# Mutating a minibinder against a Thauera DUF6455 protein

The starting design is a 91-residue minibinder that rests three helices against a largely helical target, the DUF6455 domain-containing protein from Thauera (possibly just one domain of it).

Target sequence: MNIIKNWAERTQRRMTMMQRMIQRLDVDSSKIICDDNGVTFRAMIGRCRGCEQPEVCSAWLDGKRPESSPLAFCPNAAAFEPYRSH

Starting design: QKEKIRLEKIQFLKELFKEIAELSQESENPKWAKFWLKYDIKKFVGSDDDDDDDDDDFDVDDFDFSDLDDDDLDELVFILLFIISHVKQKQ

Modelled complex:
């Protein structure tokens, strides 16, 4: 059994979900990566890694929950708001 | 078995650092890739040296990962995977 492959795949899957959320919400990812010497980005990652609702997030990203707002389930939704471009 | 898993995670982490270093050389001015490479190394290896001017000394073999637990390793791998993906998205 390859425990490292399973661990790496789970980590990459969670990272991909965060990127999809950032893209879907039109967040300036270059700014969050550098803002406050990386403190903002690390805090956002910690929230996503600690999230207990990855299935809700995945379903929303896949379009299966079209009426839901990310504010209802994503721990980063409010933190992303200042960085959304429009 | 715990030791084997930890050593394999550290090896995976080292490969990610090498990939970021290569991408940093290929990109003309990847400020945030260099920023995160420097910040993460400094943060996770316990350097108290605040010198910003380290040019060609990125050598992953110089870092001591012995103080990292699984949560630290997971966080650092997540960060590096995100940065690598972000850099590649430009090209």
């Amino acid at each position: 059994m390859n425990i490292i492959k399973n661990w790496a795949e789970r980590t990459q899957r969670r990272m991909t979900m965060m990127q999809r959320m950032i893209q879907r919400l039109d967040v300036d990812s270059s700014k969050i990566i550098c803002d406050d010497n990386g403190v903002t980005f690390r805090a956002m990652i910690g929230r996503c890694r600690g999230c207990e609702q990855p299935e809700v997030c995945s379903a929303w990203l896949d379009g299966k929950r079209p009426e839901s707002s990310p504010l209802a389930f994503c721990p980063n939704a409010a933190a992303f708001e200042p960085y959304r471009s429009h | 078995q715990k030791e084997k898993i930890r050593l394999e995670k550290i090896q995976f982490l080292k490969e990610l650092f090498k990939e970021i270093a290569e991408l940093s050389q290929e990109s003309e001015n990847p400020k945030w890739a260099k920023f995160w490479l420097k910040y993460d190394i400094k943060k996770f290896v316990g350097s108290d040296d605040d010198d910003d001017d380290d040019d060609d000394d990125f050598d992953v073999d110089d870092f001591d990962f012995s103080d990292l637990d699984d949560d630290d390793l997971d966080e650092l791998v997540f960060i590096l995977l995100f940065i690598i993906s972000h850099v590649k998205q430009k090209q």

Binder helix 1 lies against the target's N-terminal Ile3, Ile4 and Trp7, and helix 2 covers the target from Ile33 to Arg42. Helix 3 sets Phe78, Leu81 and Phe82 on a greasy target patch around Met15, with acidic side chains facing the target's Arg42 and Arg49 nearby.

Structures and effects alike are computational here: a prediction, not an assay, decides each verdict. Every round mutates the binder and compares the result with the running best, initially the starting design.

## Helix 3 and the target's arginines

Round 1 makes Phe35→Thr, Glu75→Thr and Ile83→Leu, which together are predicted to be harmless but no help. Position 75 trades a salt bridge with target Arg42 for a hydrogen bond to target Arg49, which also pairs with binder Asp74. Thr35 lets go of target Asn37, while Leu83 covers the same ground as isoleucine. The exchanges may simply cancel, and none is kept.

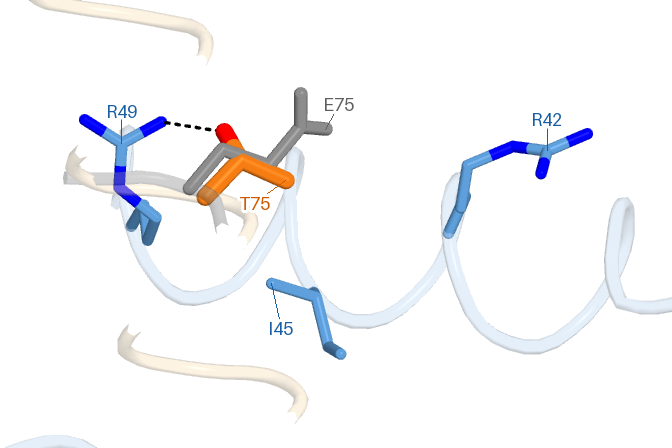
Glu75→Thr beside target Arg42, Ile45 and Arg49, with the old side chain gray, the new one orange and the target's residues blue. The close-ups each come from a single predicted structure, whose polar contacts are dashed; the text counts only contacts that most of the models share.

With Phe35→Val, Tyr39→Arg and Asp74→Gln in round 2, the calculation again sees little difference. The longer Gln74 hydrogen-bonds to target Thr11 and Arg49 instead of Trp7. Val35 leaves target Asn37 as Arg39 settles against it. Phe35 thus looks dispensable in this setting, and the starting design stays.

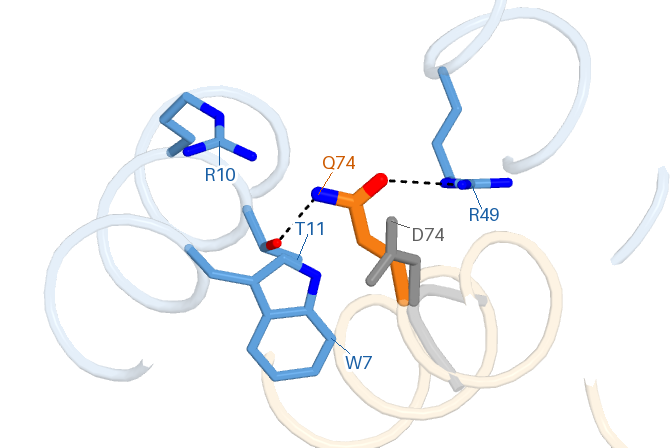
Asp74→Gln with target Trp7, Arg10, Thr11 and Arg49.

Gln1→Arg, Phe35→Tyr and Phe82→Ile, in round 3, are disfavored by the calculation. Position 1 has no steady contact either way, and Tyr35 only grazes target Asn37. Ile82 picks up target Ile45 but falls short of Met18, Gln19, Ile22 and Ile33, which the ring reached. That underfilled patch is the likeliest cost.

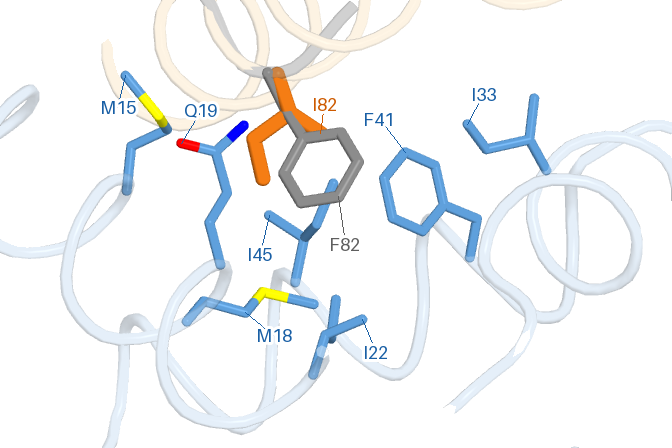
Phe82→Ile among target Met15, Met18, Gln19, Ile22, Phe41 and Ile45.

Round 4 combines Asp40→Gln, Lys43→Leu and Phe78→Met, and is predicted to boost binding. Lys43 sat close to target Arg42, positive against positive; leucine removes that repulsion and rests on target Gly38. Gln40 only brushes the surface. Flexible Met78 gives up target Arg14 and Met18 but keeps Thr11, Met15, Ile45 and Arg49. Charge relief is a plausible reason, though no mutation is isolated. All three enter the new running best.

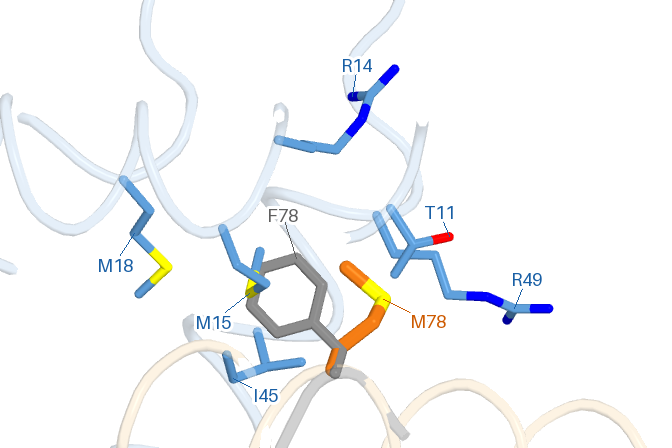
Phe78→Met with target Thr11, Arg14, Met15, Met18, Ile45 and Arg49.

In round 5, Glu75→Thr, Val77→Ala and Leu81→Met leave predicted binding about where it was. Thr75 again swaps target Arg42 for Arg49, Ala77 still touches target Trp7, and Met81 extends to target Ala8. Helix 1 loses some packing on target Ile3 and Ile4. These shifts appear to balance, and the running best is unchanged.

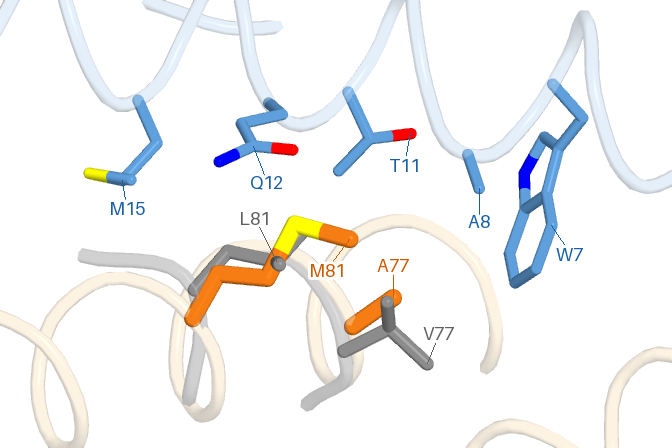
Leu81→Met and Val77→Ala against target Trp7, Ala8, Thr11, Gln12 and Met15.

## Helix 2 and the target's N-terminus

Lys4→Leu, Trp36→Ala and Tyr39→Lys make up round 6, which is computed to be favorable. Leu4 offers target Ile3 a fully nonpolar partner. Ala36 keeps target Ile33 but loses Cys34, and Lys39 retains only a hydrogen bond to target Asn37 from tyrosine's broader contact. Meanwhile, binder Trp32 gains packing and hydrogen bonds with target Ser29. Trimming two aromatics may let helix 2 seat better, and all three mutations are carried forward.

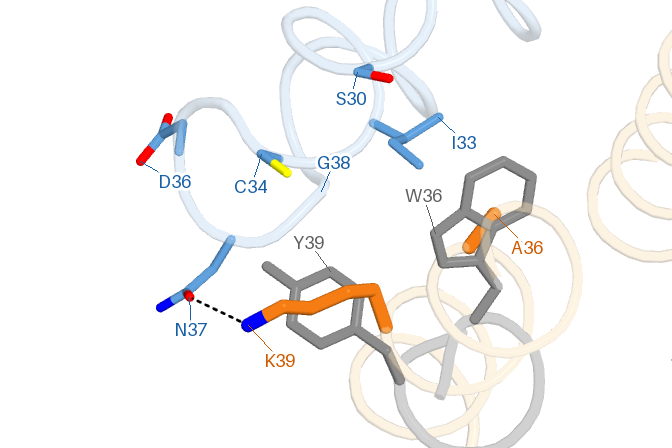
Tyr39→Lys and Trp36→Ala near target Ser30, Ile33, Cys34, Asn37 and Gly38.

Round 7 brings Phe12→Tyr, Gln40→Lys and Gln89→Met, and is predicted to diminish binding. Tyr12 adds contact with target Met1 and Trp7. However, Lys40 moves its hydrogen bond from the backbone of target Gly38 to that of Ile33, Met89 cannot keep glutamine's bond to target Gln23, and binder Trp32 leaves target Ser29. The polar losses may outweigh the extra packing.

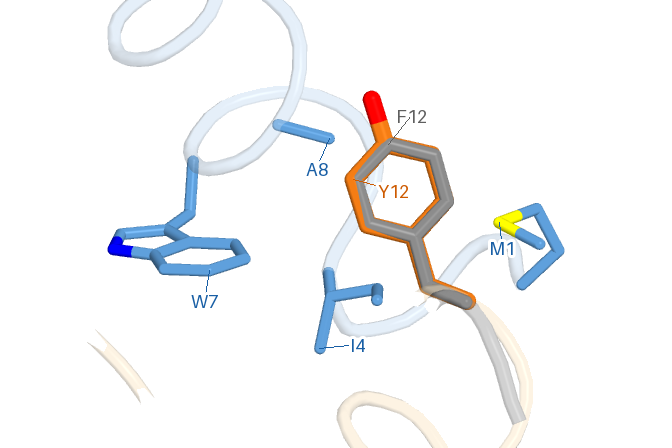
Phe12→Tyr with target Met1, Ile4, Trp7 and Ala8.

The calculation disfavors round 8, made of Glu8→Met, Phe35→Tyr and Met78→Phe. Met8 trades target Ile3 for Met1, and Tyr35 loses target Ile33. The restored Phe78 regains its wide footprint, yet binder Lys9 and Phe12 come off target Ile4. Touching more at one spot may come at the expense of fit elsewhere.

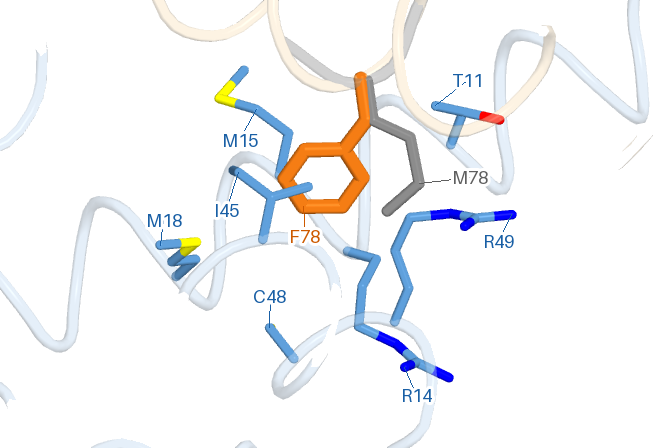
Met78→Phe among target Thr11, Arg14, Met15, Met18, Ile45 and Arg49.

## The hydrophobic patch and its rim

Lys39→Glu, Asp72→Met and Phe82→Arg, in round 9, are predicted to be very harmful. The model cannot place this binder reliably, so only the old contacts offer clues. Lys39 bonded to target Asn37, Asp72 paired with target Arg42, and Phe82 sat among target Met15, Met18, Ile22 and Phe41. Burying a charge in that greasy site would be costly, and losing the salt bridge could add to it.

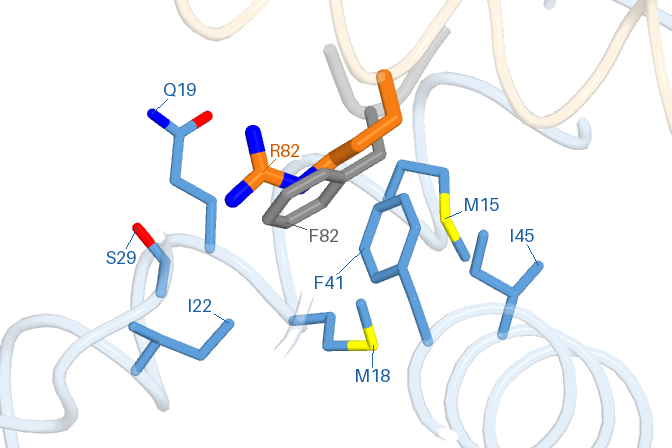
The site of Phe82→Arg, with target Met15, Met18, Gln19, Ile22, Phe41 and Ile45.

Round 10 tries Leu43→Met, Leu81→Met and Ser85→Asn, a set computed to be unfavorable. Both methionines keep the partners the leucines had, and Asn85 adds a hydrogen bond to target Gln19. The local contacts do not explain the result, although helix 1 does lose packing on target Ile3 and Ile4.

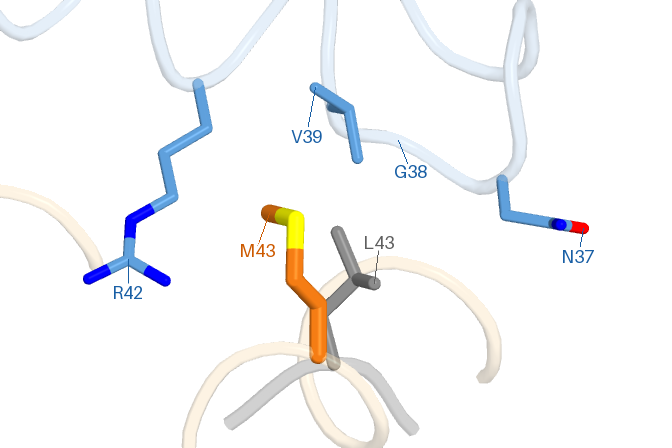
Leu43→Met beside target Asn37, Gly38, Val39 and Arg42.

For round 11, Glu8→Phe, Met78→Tyr and Ile79→Phe are strongly disfavored by the calculation. Tyr78 spreads across the patch and hydrogen-bonds to the backbone of target Arg14, while Phe79 finds no partners beyond isoleucine's, target Phe41 and Ile45. Phe8 loses target Ile3, and binder Lys9 and Phe12 lose target Ile4. The added bulk may keep the helices from settling together on the surface.

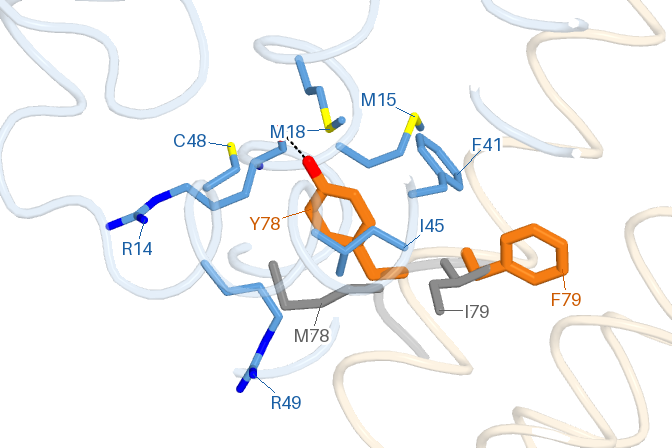
Met78→Tyr and Ile79→Phe with target Arg14, Met15, Met18, Phe41, Ile45 and Arg49.

Gln40→Tyr, Asp74→Asn and Gln89→Thr are predicted to diminish binding in round 12. Tyr40 packs more widely but, like lysine earlier, bonds to the backbone of target Ile33 instead of Gly38, and binder Trp32 again leaves target Ser29. Neutral Asn74 forfeits the salt bridge to target Arg49, and short Thr89 reaches target Gln19 but not Gln23. Any of these losses could contribute.

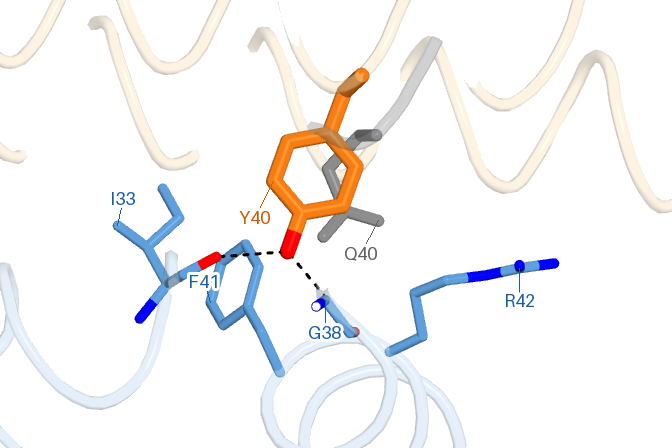
Gln40→Tyr against target Ile33, Gly38, Phe41 and Arg42.

Round 13, with Leu43→Asn, Asp71→Tyr and Phe82→Val, comes out unfavorable in the calculation. Asn43 replaces leucine's packing on target Gly38, Val39 and Arg42 with a backbone hydrogen bond to Arg42. Tyr71 still meets target Arg49 but has no charge to pair with it. Val82 misses target Met18, Gln19 and Ile22, much as isoleucine did, again suggesting that a short, branched side chain underfills the site.

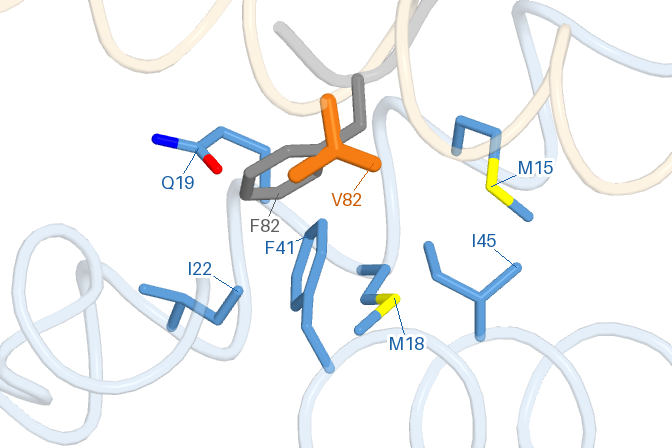
Phe82→Val among target Met15, Met18, Gln19, Ile22, Phe41 and Ile45.

Met78→Phe, Leu81→Met and His86→Phe follow in round 14 and are predicted to be harmful. Phe78 broadens its contact, and Met81 matches leucine's. Phe86 touches target Ile33 but cannot make histidine's hydrogen bond to target Ser29. Helix 1 again loses packing on target Ile3 and Ile4, though that also happened in round 10 without a ring at position 78, so the cause is uncertain.

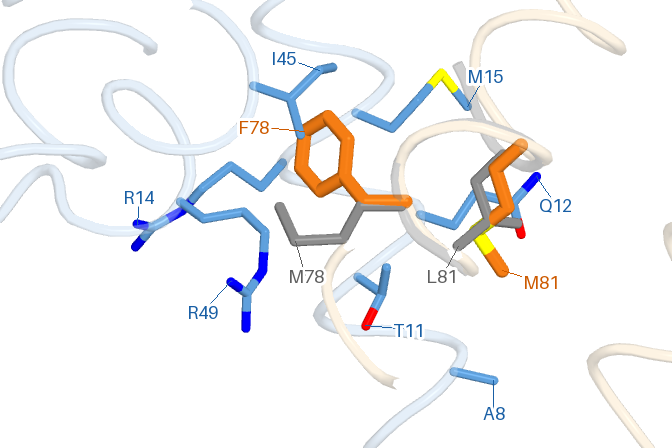
Met78→Phe and Leu81→Met with target Ala8, Thr11, Gln12, Arg14, Met15, Ile45 and Arg49.

## Across helices 1, 2 and 3

Round 15 introduces Glu8→Ile, Ala36→Phe and Asp71→Asn, and is computed to be highly unfavorable. Ile8 loses target Ile3, while binder Phe12 leaves target Ile4 and Ala8. Phe36 adds contact with target Cys34 and Phe41 but returns bulk to a trimmed position. Asn71 reduces a salt bridge with target Arg49 to a hydrogen bond. The damage may be spread over all three helices.

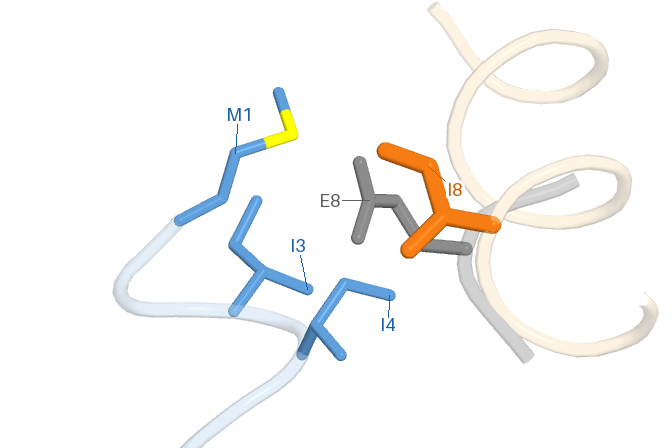
Glu8→Ile beside target Met1, Ile3 and Ile4.

The calculation also strongly disfavors Glu8→Ile, Gln40→Gly and Phe82→Met in round 16. Ile8 again misses target Ile3. Gly40 makes no lasting contact, and glycine tends to destabilize helices. Met82 covers much of the ring's site but loses target Ile22 and Ile45, so hydrophobicity alone may not be enough there.

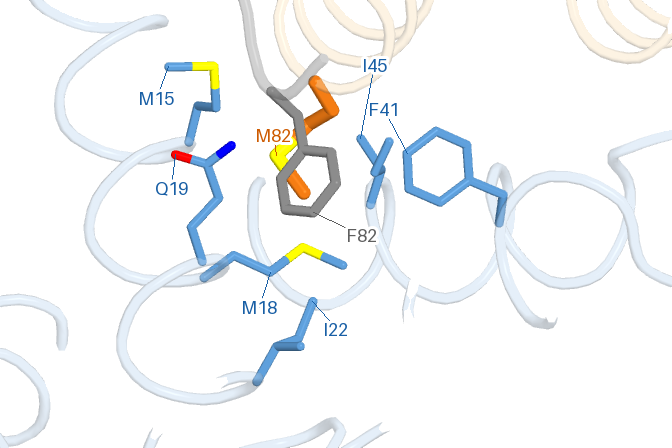
Phe82→Met with target Met15, Met18, Gln19, Ile22, Phe41 and Ile45.

In round 17, Leu43→Phe, Phe82→Leu and Ser85→Ala are predicted to diminish binding. Phe43 holds only target Arg42, losing Gly38 and Val39, while Ala85 touches target Gln19 as serine did. Leu82, like methionine, misses target Ile22 and Ile45, and binder Trp32 shifts from target Ser29 to Ser30. Poorer shape matching at positions 43 and 82 is a reasonable reading.

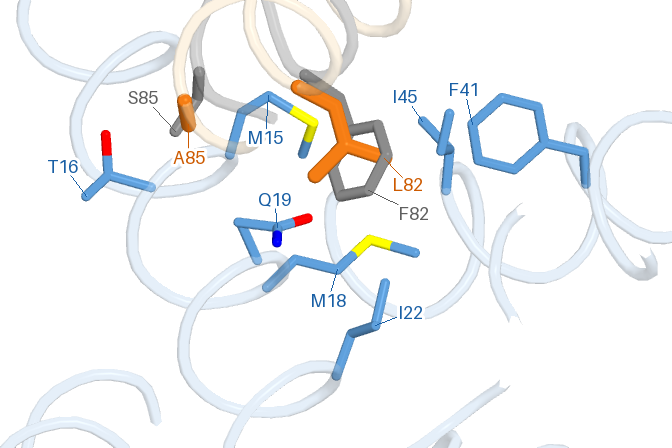
Phe82→Leu and Ser85→Ala near target Met15, Thr16, Met18, Gln19, Ile22, Phe41 and Ile45.

Round 18 makes Glu8→Arg, Phe44→Leu and Phe82→Val, which are predicted to be severely harmful. No trustworthy bound arrangement emerges. The mutations reverse the charge of a side chain lying on target Ile3 and Ile4, remove a ring from target Arg42, and shrink the central hydrophobic residue. Val82 still allowed a pose in round 13, so its companions probably share the blame.

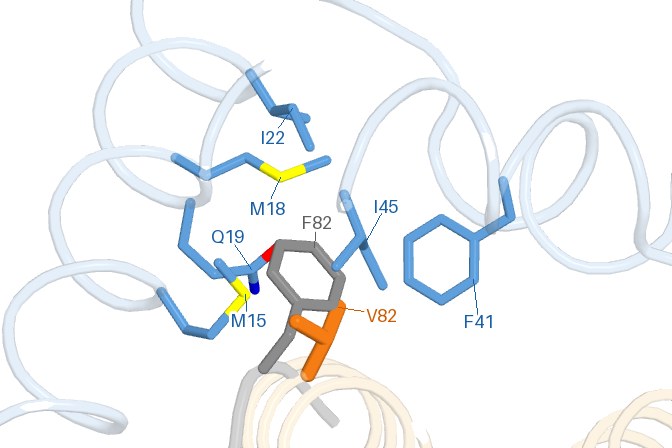
The site of Phe82→Val, with target Met15, Met18, Gln19, Ile22, Phe41 and Ile45.

## The whole interface

The overall best is the round 6 design, carrying Lys4→Leu, Trp36→Ala, Tyr39→Lys, Asp40→Gln, Lys43→Leu and Phe78→Met. The calculation favors it over the start by a wide margin and models its interface confidently.

Final design: QKELIRLEKIQFLKELFKEIAELSQESENPKWAKFALKKQIKLFVGSDDDDDDDDDDFDVDDFDFSDLDDDDLDELVMILLFIISHVKQKQ

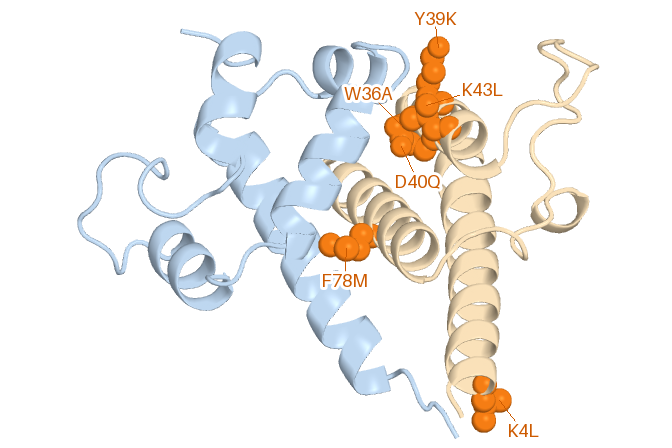
The final complex, with the target pale blue, the binder pale orange and side chains that differ from the start as orange spheres.

Since mutations always came in groups, preferences at single positions are inferences. At the center, the predictions favor phenylalanine at binder position 82, spanning the target patch from Met15 and Ile22 to Phe41 and Ile45. Every round that replaces it fares worse. Around it they favor nonaromatic hydrophobics, Met78, Ile79 and Leu81, over additional rings.

On helix 2, the predictions favor a small residue at 36, Lys39 toward target Asn37, glutamine at 40 and leucine at 43, with Trp32 able to reach target Ser29. On helix 1, they favor Leu4, Glu8, Lys9 and Phe12 lying along target Ile3 and Ile4; every round that replaces Glu8 is disfavored. At the rim, they favor acids at 71, 72 and 74 facing target Arg42 and Arg49, and hydrogen-bonding side chains at 86 and 89, while position 75 appears more tolerant.

What the predictions suggest avoiding is positive charge beside target Arg42, a smaller or charged side chain at 82, and added bulk that gains local contact while the binder loses its hold on target Ile4 or Ser29.